# Nanobody design review: a PBECR2 nuclease fold protein

The starting design was a 115-residue nanobody (VHH) against a PBECR2 nuclease fold domain-containing protein from Vibrionaceae. All structures and outcomes here came from a prediction model and may not reflect real binding.

Target sequence, possibly one domain of the protein: MISEVKGQRNWQDYGLKDLREINQDLHLPFPKELKKAESIEDAIALVAEVFSLLPDDDFVAIDCCIGQLIVQRNNIEHIVEKRNDARERYAPHALATIKNPFEVWEVMYEKEERRYAFIGLFAQKRQMLVIVSIQKDNVLWNFMHTDKKRLNKHRHGQLIYPTAEKQKAANE

Starting nanobody, numbered sequentially along the chain: EVQLVESGGGLVQAGESLRLSCAASGSLSSFRYMGWYRQPPGKQREGVAAINSGGSTLYAESVKGRFAISKANAKNTVYLQMNSLRPEDTAVYYCKVVDGLKAYWGQGTQVTVSS

The two are predicted to dock like this:
């Protein structure tokens, strides 16, 4: 397992707000979380269904602000394997975050690996982090529901979305 | 500043349809999405549908399959087609635009569905 490089330029260095200070009107009002699946097999099937990954296909492509994001069937299991987390409940939020992120960061990892971190804000207690592997040609690596305090820690590296020009306009 | 004007509300019978429209005036420099919310009598405002610049849509579970949101690309206008209306759809419907870190709301249009 590799870790994020420490000391990367973060949201405070960019002059951005703490997520806890973001106006609630900027939060997506849906989706709602799903019920916990009864088994890991059911959890995998549920996540695949949310992403429209057909039973006969090994992957599906989703258009988003980085181009195409690839969801591979064989990557779903490790996302949902911790049954106490029951991450499949938040698969719809992961899809919504891919399609309408609050921010996207390109984060440097050890061994010169890079990943995108998509930040999703919702009108609920849990928010969304989606991790995309750049080295594997923009493959969905992980997603997890989390709180805003923890989500702030992932806001570092290079801010890809919104672009620097749009950030100036939005913050003025 | 951005101004939003909703139209198309009214009184209809259960099972009938209505089409709401929302026109945004002004400049949208960092457009994120437009959407519809509703506030039923005595209840909190809730999200109904949203559409982003690329045409991707999101719906509340209570309206999936009955309501359809669409966008007129050239006019900064969104529509909400409401089919198979039910008495519980009765609400003031509000349009919202999210542009960067700013949200703009319309004044609302009343939809009343009688049984």
């Amino acid at each position: 397992m590799i870790s994020e490089v420490k000391g990367q330029r973060n949201w405070q260095d960019y002059g951005l707000k703490d997520l806890r200070e973001i106006n609630q009107d900027l939060h997506l009002p849906f989706p709602k979380e799903l019920k916990k699946a009864e088994s890991i097999e059911d959890a995998i099937a549920l996540v695949a269904e949310v992403f429209s990954l057909l039973p006969d296909d090994d992957f599906v492509a989703i258009d988003c602000c980085i181009g195409q994001l690839i969801v591979q069937r064989n990557n779903i299991e490790h996302i949902v394997e911790k049954r106490n987390d029951a991450r499949e409940r938040y698969a719809p939020h992961a899809l919504a975050t891919i399609k309408n992120p609050f921010e996207v960061w390109e984060v440097m990892y050890e061994k010169e690996e890079r990943r995108y971190a998509f930040i999703g804000l919702f009108a609920q207690k849990r928010q969304m982090l989606v991790i995309v592997s750049i080295q594997k040609d923009n493959v969905l690596w992980n997603f997890m529901h989390t709180d805003k305090k923890r989500l702030n820690k992932h806001r570092h590296g290079q801010l890809i979305y919104p672009t620097a020009e749009k950030q100036k306009a939005a913050n003025e | 500043e951005v101004q939003l004007v909703e139209s198309g509300g009214g009184l209809v019978q259960a099972g009938e349809s209505l089409r709401l429209s929302c026109a945004a005036s002004g400049s949208l420099s960092s457009f994120r999405y437009m959407g519809w919310y509703r506030q039923p009598p005595g209840k909190q405002r809730e999200g109904v549908a949203a559409i982003n610049s690329g045409g991707s849509t999101l719906y509340a579970e209570s309206v999936k399959g009955r309501f359809a949101i669409s966008k007129a690309n050239a006019k900064n206008t969104v529509y909400l087609q409401m089919n198979s209306l039910r008495p519980e759809d009765t609400a003031v419907y509000y349009c919202k635009v999210v542009d960067g870190l700013k949200a703009y709301w319309g004044q609302g249009t009343q939809v009343t569905v009688s049984s």

The nanobody lay across the target's D25–F30 stretch, which runs from a helix into a loop. In CDR1, S30 and R32 hydrogen-bonded to the backbone of target K166 and F102, respectively, and Y33 rested on target L28. In CDR2, N52 and S56 met target K99, while A50 and L58 contacted target F30. CDR3 reached target D25, L26 and F102, and framework residues Y37 and W105 met target P29 and D25, respectively.

Each mutation was made in the template, meaning the best design up to that point, and compared with it. Mutation labels always refer to the binder.

## Trial 1: A103N

Following A103N, the complex was predicted to be far less stable. Binder A103, in CDR3, had sat against target D25, and the variant could not be placed reliably. A larger, polar side chain may have crowded a spot where binder K96 and W105 also converged.

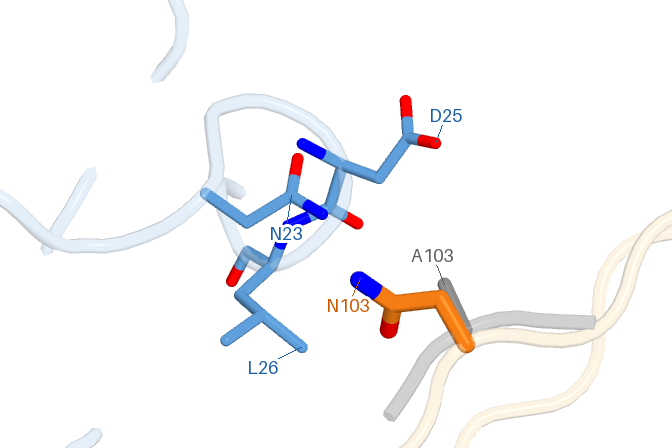
A103N overlaid on the template's pose near target N23, D25 and L26, with the old side chain gray, the new one orange and target residues blue. Only one of the repeated predictions is pictured each time, with dashes for its possible hydrogen bonds; the text counts only contacts that most of the models share.

## Trial 2: S29E

S29E was probably a neutral change. The CDR1 serine had only grazed target K166 and A169. Glutamate leaned on A169, and binder S30 gained contact with target K166, but the new acid formed no salt bridge. The template kept serine.

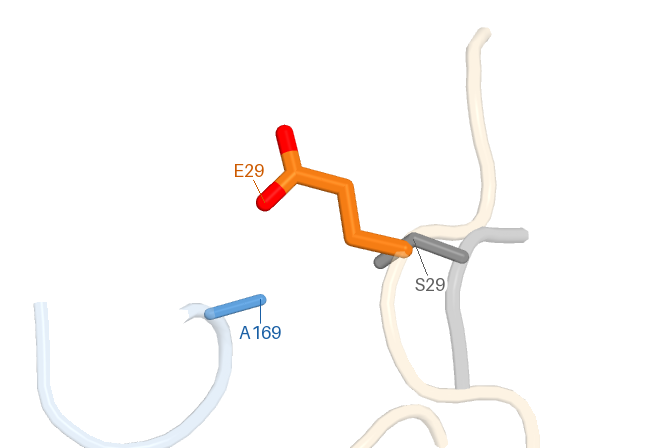
S29E beside target A169.

## Trial 3: R32K

For the R32K variant, predicted binding deteriorated sharply. The CDR1 arginine had lain against target F102 and hydrogen-bonded to its backbone, whereas lysine gave no dependable pose. Since both are positive, arginine's reach and flat, hydrogen-bonding guanidinium group probably mattered more than charge alone.

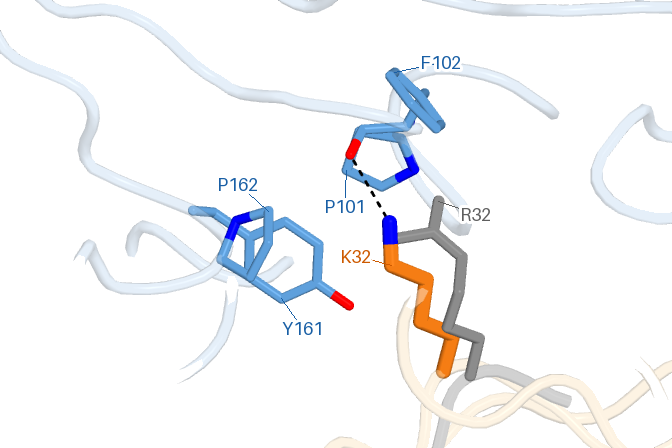
R32K with target P101, F102, Y161 and P162.

## Trial 4: Y33H

With Y33H installed, the nanobody was expected to be a much inferior binder. The CDR1 tyrosine had covered target L28, and the variant's placement was uncertain. Histidine's smaller, more polar ring was plausibly a poor partner for the leucine.

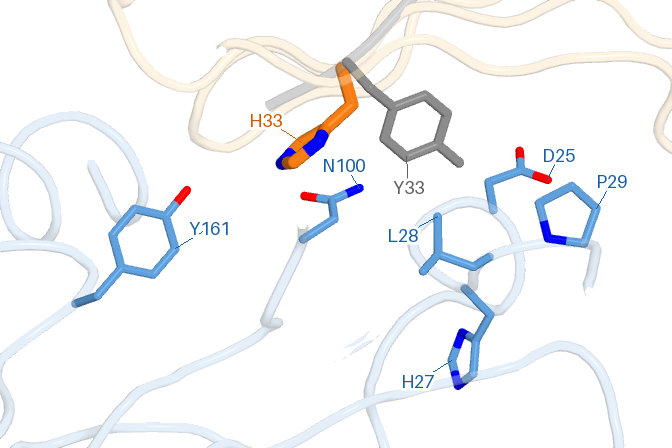
Y33H overlaid on the template's pose near target D25, H27, L28, P29, N100 and Y161.

## Trial 5: Y59R

When Y59R was put into CDR2, predicted affinity fell. Tyrosine had only brushed target F30, yet the arginine variant had no reliable pose. So faint a contact did not explain the loss. The aromatic ring may have supported the nanobody's own structure.

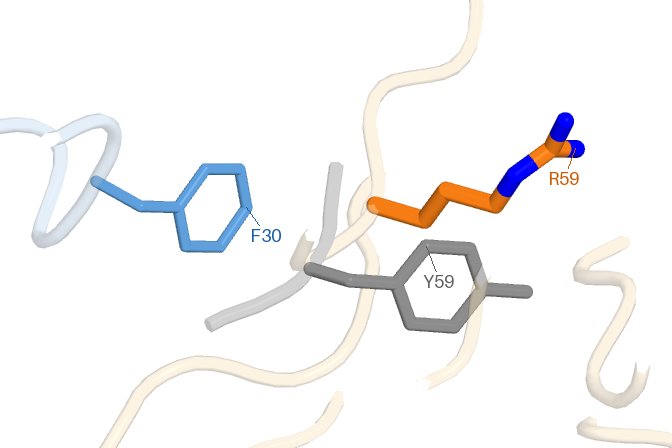
Y59R beside target F30.

## Trial 6: Y59F

The Y59F variant showed rough parity with the template in predicted binding. Phenylalanine brushed target F30 just as tyrosine had. Together with Y59R, this suggested that the ring was useful and its hydroxyl dispensable. Tyrosine stayed.

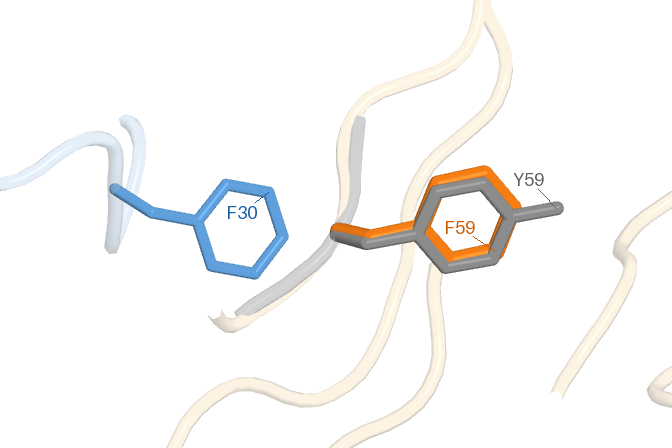
Y59F beside target F30.

## Trial 7: Y33W

Following Y33W, the modelled complex was far more stable. Tryptophan kept the contact with target L28, and binder K96 gained a salt bridge with target D25. The broader ring probably covered the leucine better and may have settled CDR3 against the aspartate. The order of histidine, tyrosine and tryptophan fitted a preference for a large, hydrophobic aromatic. This variant became the template.

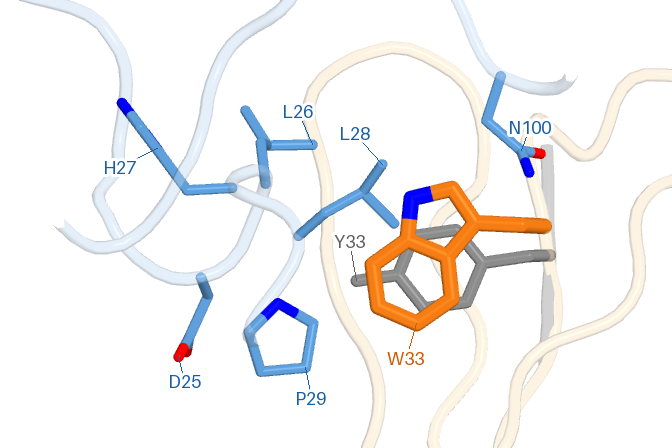
Y33W with target D25, L26, H27, L28, P29 and N100.

## Trial 8: S56R

S56R probably made a much worse binder. The CDR2 serine had been tucked against target K99, and with arginine the model settled on no trustworthy arrangement. Added bulk, repulsion from the lysine's positive charge, or both could have been responsible.

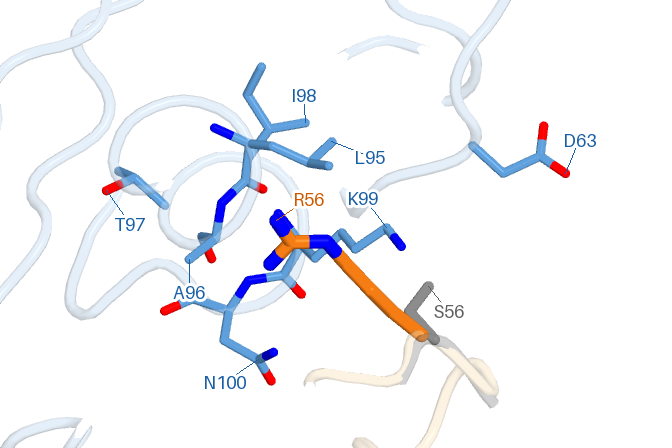
S56R overlaid on the template's pose near target D63 and L95 through N100.

## Trial 9: L101P

For the L101P variant, binding was predicted to weaken. The CDR3 leucine had spanned target L26 and F102, whereas proline rested on target A170 instead. It presumably lacked the reach to join the two hydrophobic residues, and may also have constrained the loop.

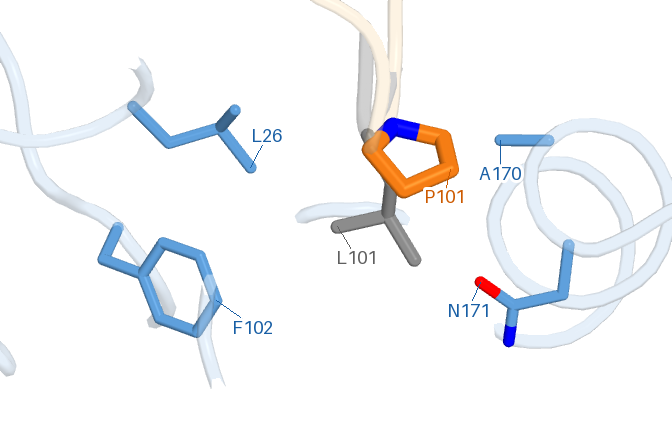
L101P with target L26, F102, A170 and N171.

## Trial 10: L58I

With L58I installed, the design was computed to be a far inferior binder. The CDR2 leucine had nestled among target L28, F30 and A96, but isoleucine retained only F30. The two side chains are isomers, so shape was the likely cause: branching next to the backbone apparently suited this patch poorly.

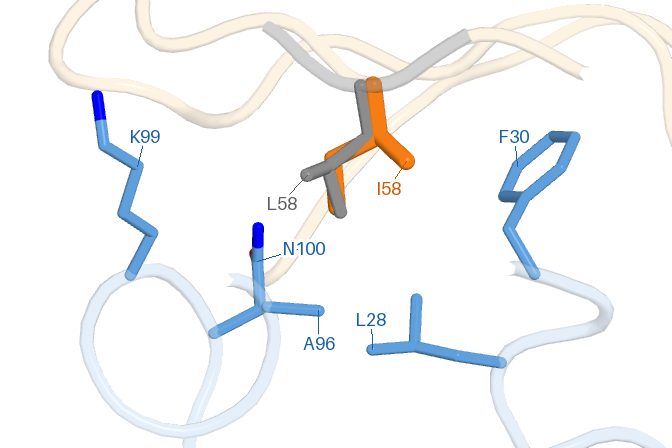
L58I with target L28, F30, A96, K99 and N100.

## Trial 11: N52I

When N52I was put into CDR2, predicted affinity rose greatly. Asparagine's hydrogen bond to the backbone of target K99 gave way to isoleucine lying against target K99 and N100. Binder W33 gained contact with target P29, binder S30 regained its hydrogen bond to the target K166 backbone, and binder S56 lost its packing against K99.

Even polar residues offer nonpolar carbon surface, and covering it may have been worth more than a hydrogen bond that water could also supply. N52I joined Y33W in the template.

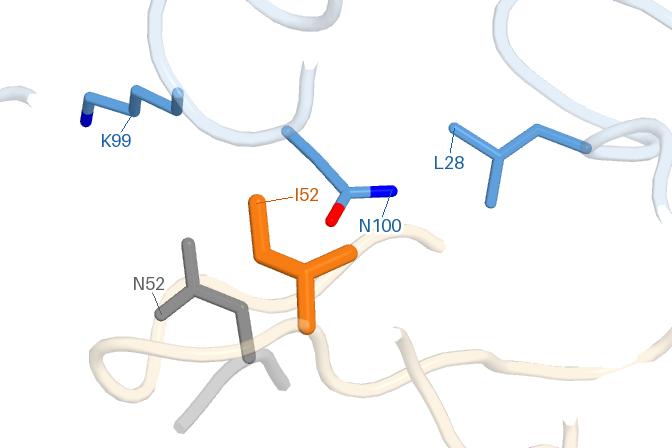
N52I with target L28, K99 and N100.

## Trial 12: S30D

The S30D variant showed a gain in predicted binding over the template. The CDR1 serine had hydrogen-bonded to the backbone of target K166. Aspartate instead formed a salt bridge with that lysine and a hydrogen bond to target Y161, fitting closely against both. Binder R32 also gained contact with Y161, and binder L101 with target A170. A short acid seemed well matched to the neighboring lysine and tyrosine, and S30D was carried forward.

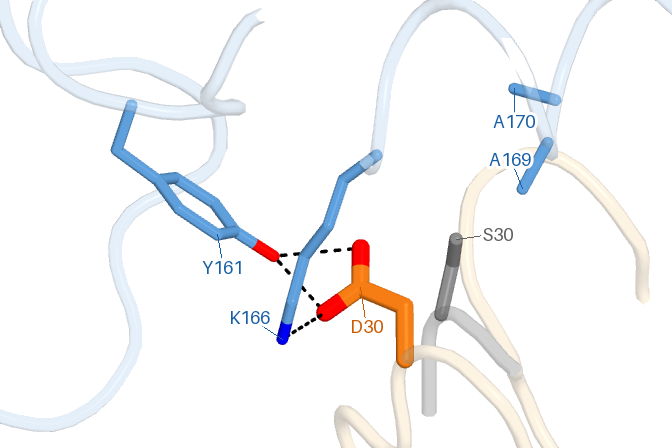
S30D with target Y161, K166, A169 and A170.

## Trial 13: R32Y

Following R32Y, the complex was expected to be less stable. In this template, arginine hydrogen-bonded to the backbone of target P101 and F102 and lay against target F102 and Y161. Tyrosine merely skimmed target N100, and binder D30 lost its hold on Y161 and its packing against target K166. New contacts from binder W33 to target H27, and from the binder S53 backbone to N100, evidently did not compensate.

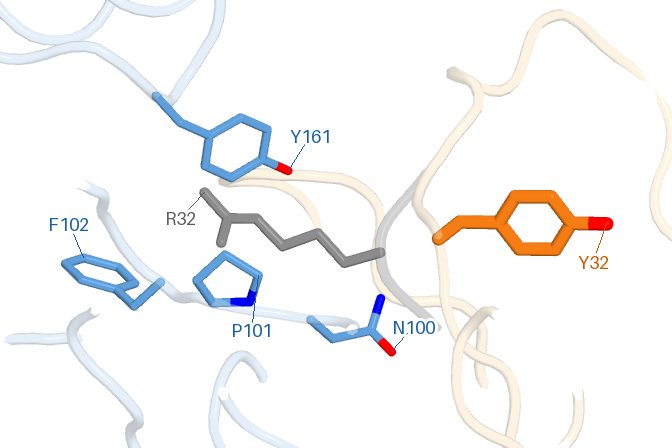
R32Y with target N100, P101, F102 and Y161.

## Trial 14: R32S

R32S probably produced a far worse binder. Serine also just skimmed target N100, and binder D30 suffered the same losses, although binder W33 reached target H27 and binder K102 reached target A170. Tyrosine's bulk may have softened the previous loss. Across all the substitutions, arginine appeared uniquely able to bond to the target backbone while lying against the aromatic rings.

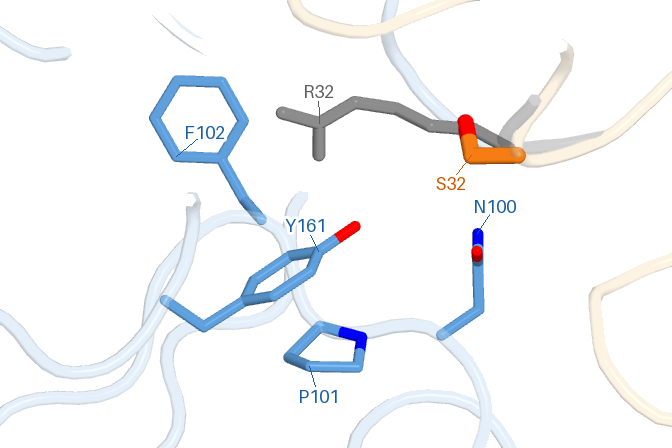
R32S with target N100, P101, F102 and Y161.

## Trial 15: I52N

For the I52N reversion, predicted binding deteriorated. Asparagine restored the hydrogen bond to the target K99 backbone, and binder S56 rested on K99 again. However, isoleucine's contact with target K99 and N100 was gone, and binder D30 and R32 both lost target Y161. This suggested that the hydrophobic CDR2 residue also helped position CDR1.

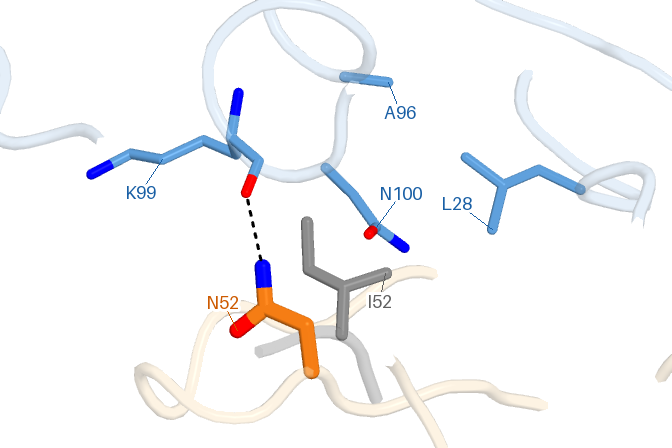
I52N with target L28, A96, K99 and N100.

## Trial 16: L101A

With L101A installed, the nanobody was predicted to be an inferior binder. Leucine had contacted target L26, F102 and A170, while alanine scarcely reached L26. Binder D30 also lost packing against target Y161, and binder R32 against target F102. As with proline, the shorter side chain probably left a hydrophobic space underfilled.

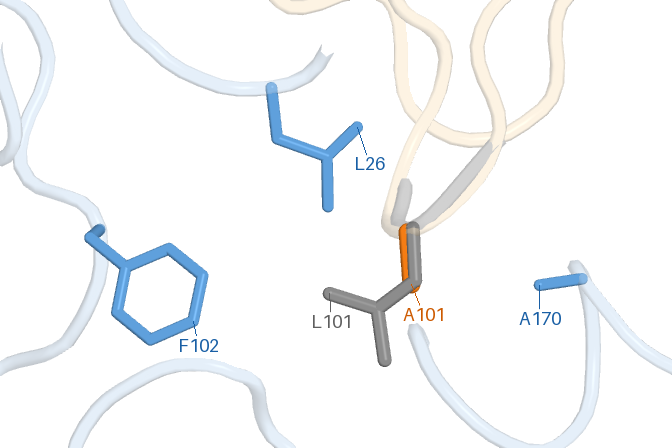
L101A with target L26, F102 and A170.

## Trial 17: K102R

When K102R was put into CDR3, predicted affinity held about level. Lysine and arginine both made only glancing contact with target L26 and E172, and neither formed a salt bridge with the glutamate. This position seemed peripheral, and the template kept lysine.

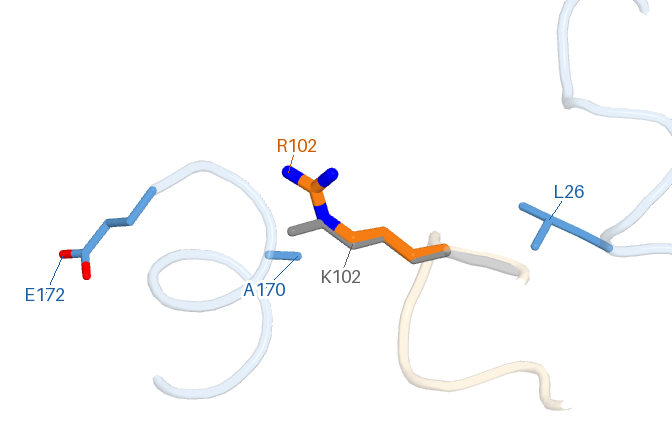
K102R with target L26, A170 and E172.

## Trial 18: D30N

The D30N variant showed a loss in predicted binding relative to the template. Asparagine still lay against target K166 but, like the original serine, hydrogen-bonded to its backbone. The salt bridge disappeared, as did contact with target Y161 from both this residue and binder R32. Because asparagine and aspartate are nearly the same size, the negative charge was the likely source of aspartate's advantage.

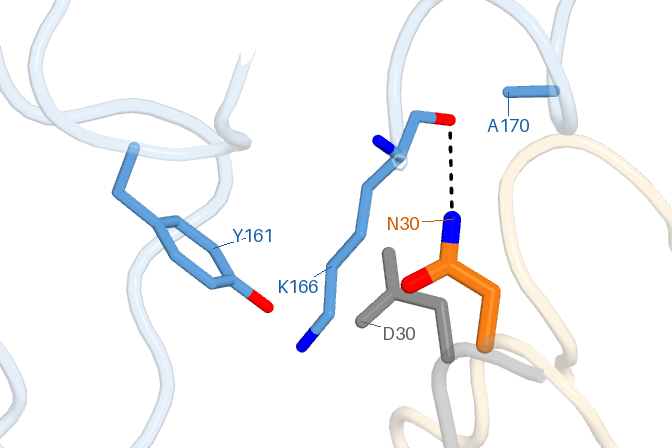
D30N with target Y161, K166 and A170.

## The best design

The best design was the template from trial 12, carrying S30D/Y33W/N52I. It was predicted to bind far better than the starting nanobody, and its interface was modelled with confidence.

Final sequence: EVQLVESGGGLVQAGESLRLSCAASGSLSDFRWMGWYRQPPGKQREGVAAIISGGSTLYAESVKGRFAISKANAKNTVYLQMNSLRPEDTAVYYCKVVDGLKAYWGQGTQVTVSS

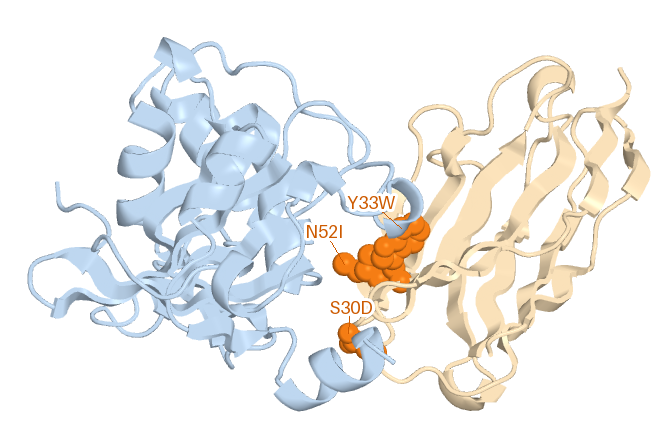
The whole final complex, with the target pale blue, the binder pale orange and the side chains that differ from the start as orange spheres.

## What this target wants from a binder

The predictions favored well-fitted hydrophobic side chains at the center of the site. These were tryptophan at binder position 33 over target L28 and P29, isoleucine at 52 against target K99 and N100, leucine at 58 on target L28 and F30, and leucine at 101 among target L26, F102 and A170.

Around them, the predictions favored specific polar partners: aspartate at binder position 30 for target K166 and Y161, and arginine at 32 for the target P101–F102 backbone and nearby aromatic rings. Binder K96 and W105 held target D25, and binder Y37 met target P29, though none of these was varied. Small residues suited binder positions 56 and 103, each on the evidence of one substitution. Binder positions 29 and 102 tolerated the changes tried, and 59 accepted phenylalanine as well as tyrosine.

The predictions argued against replacing binder R32, even with lysine, or removing the charge at 30. They also disfavored histidine at 33, asparagine at 52 or 103, arginine at 56 or 59, isoleucine at 58, and a shorter side chain at 101.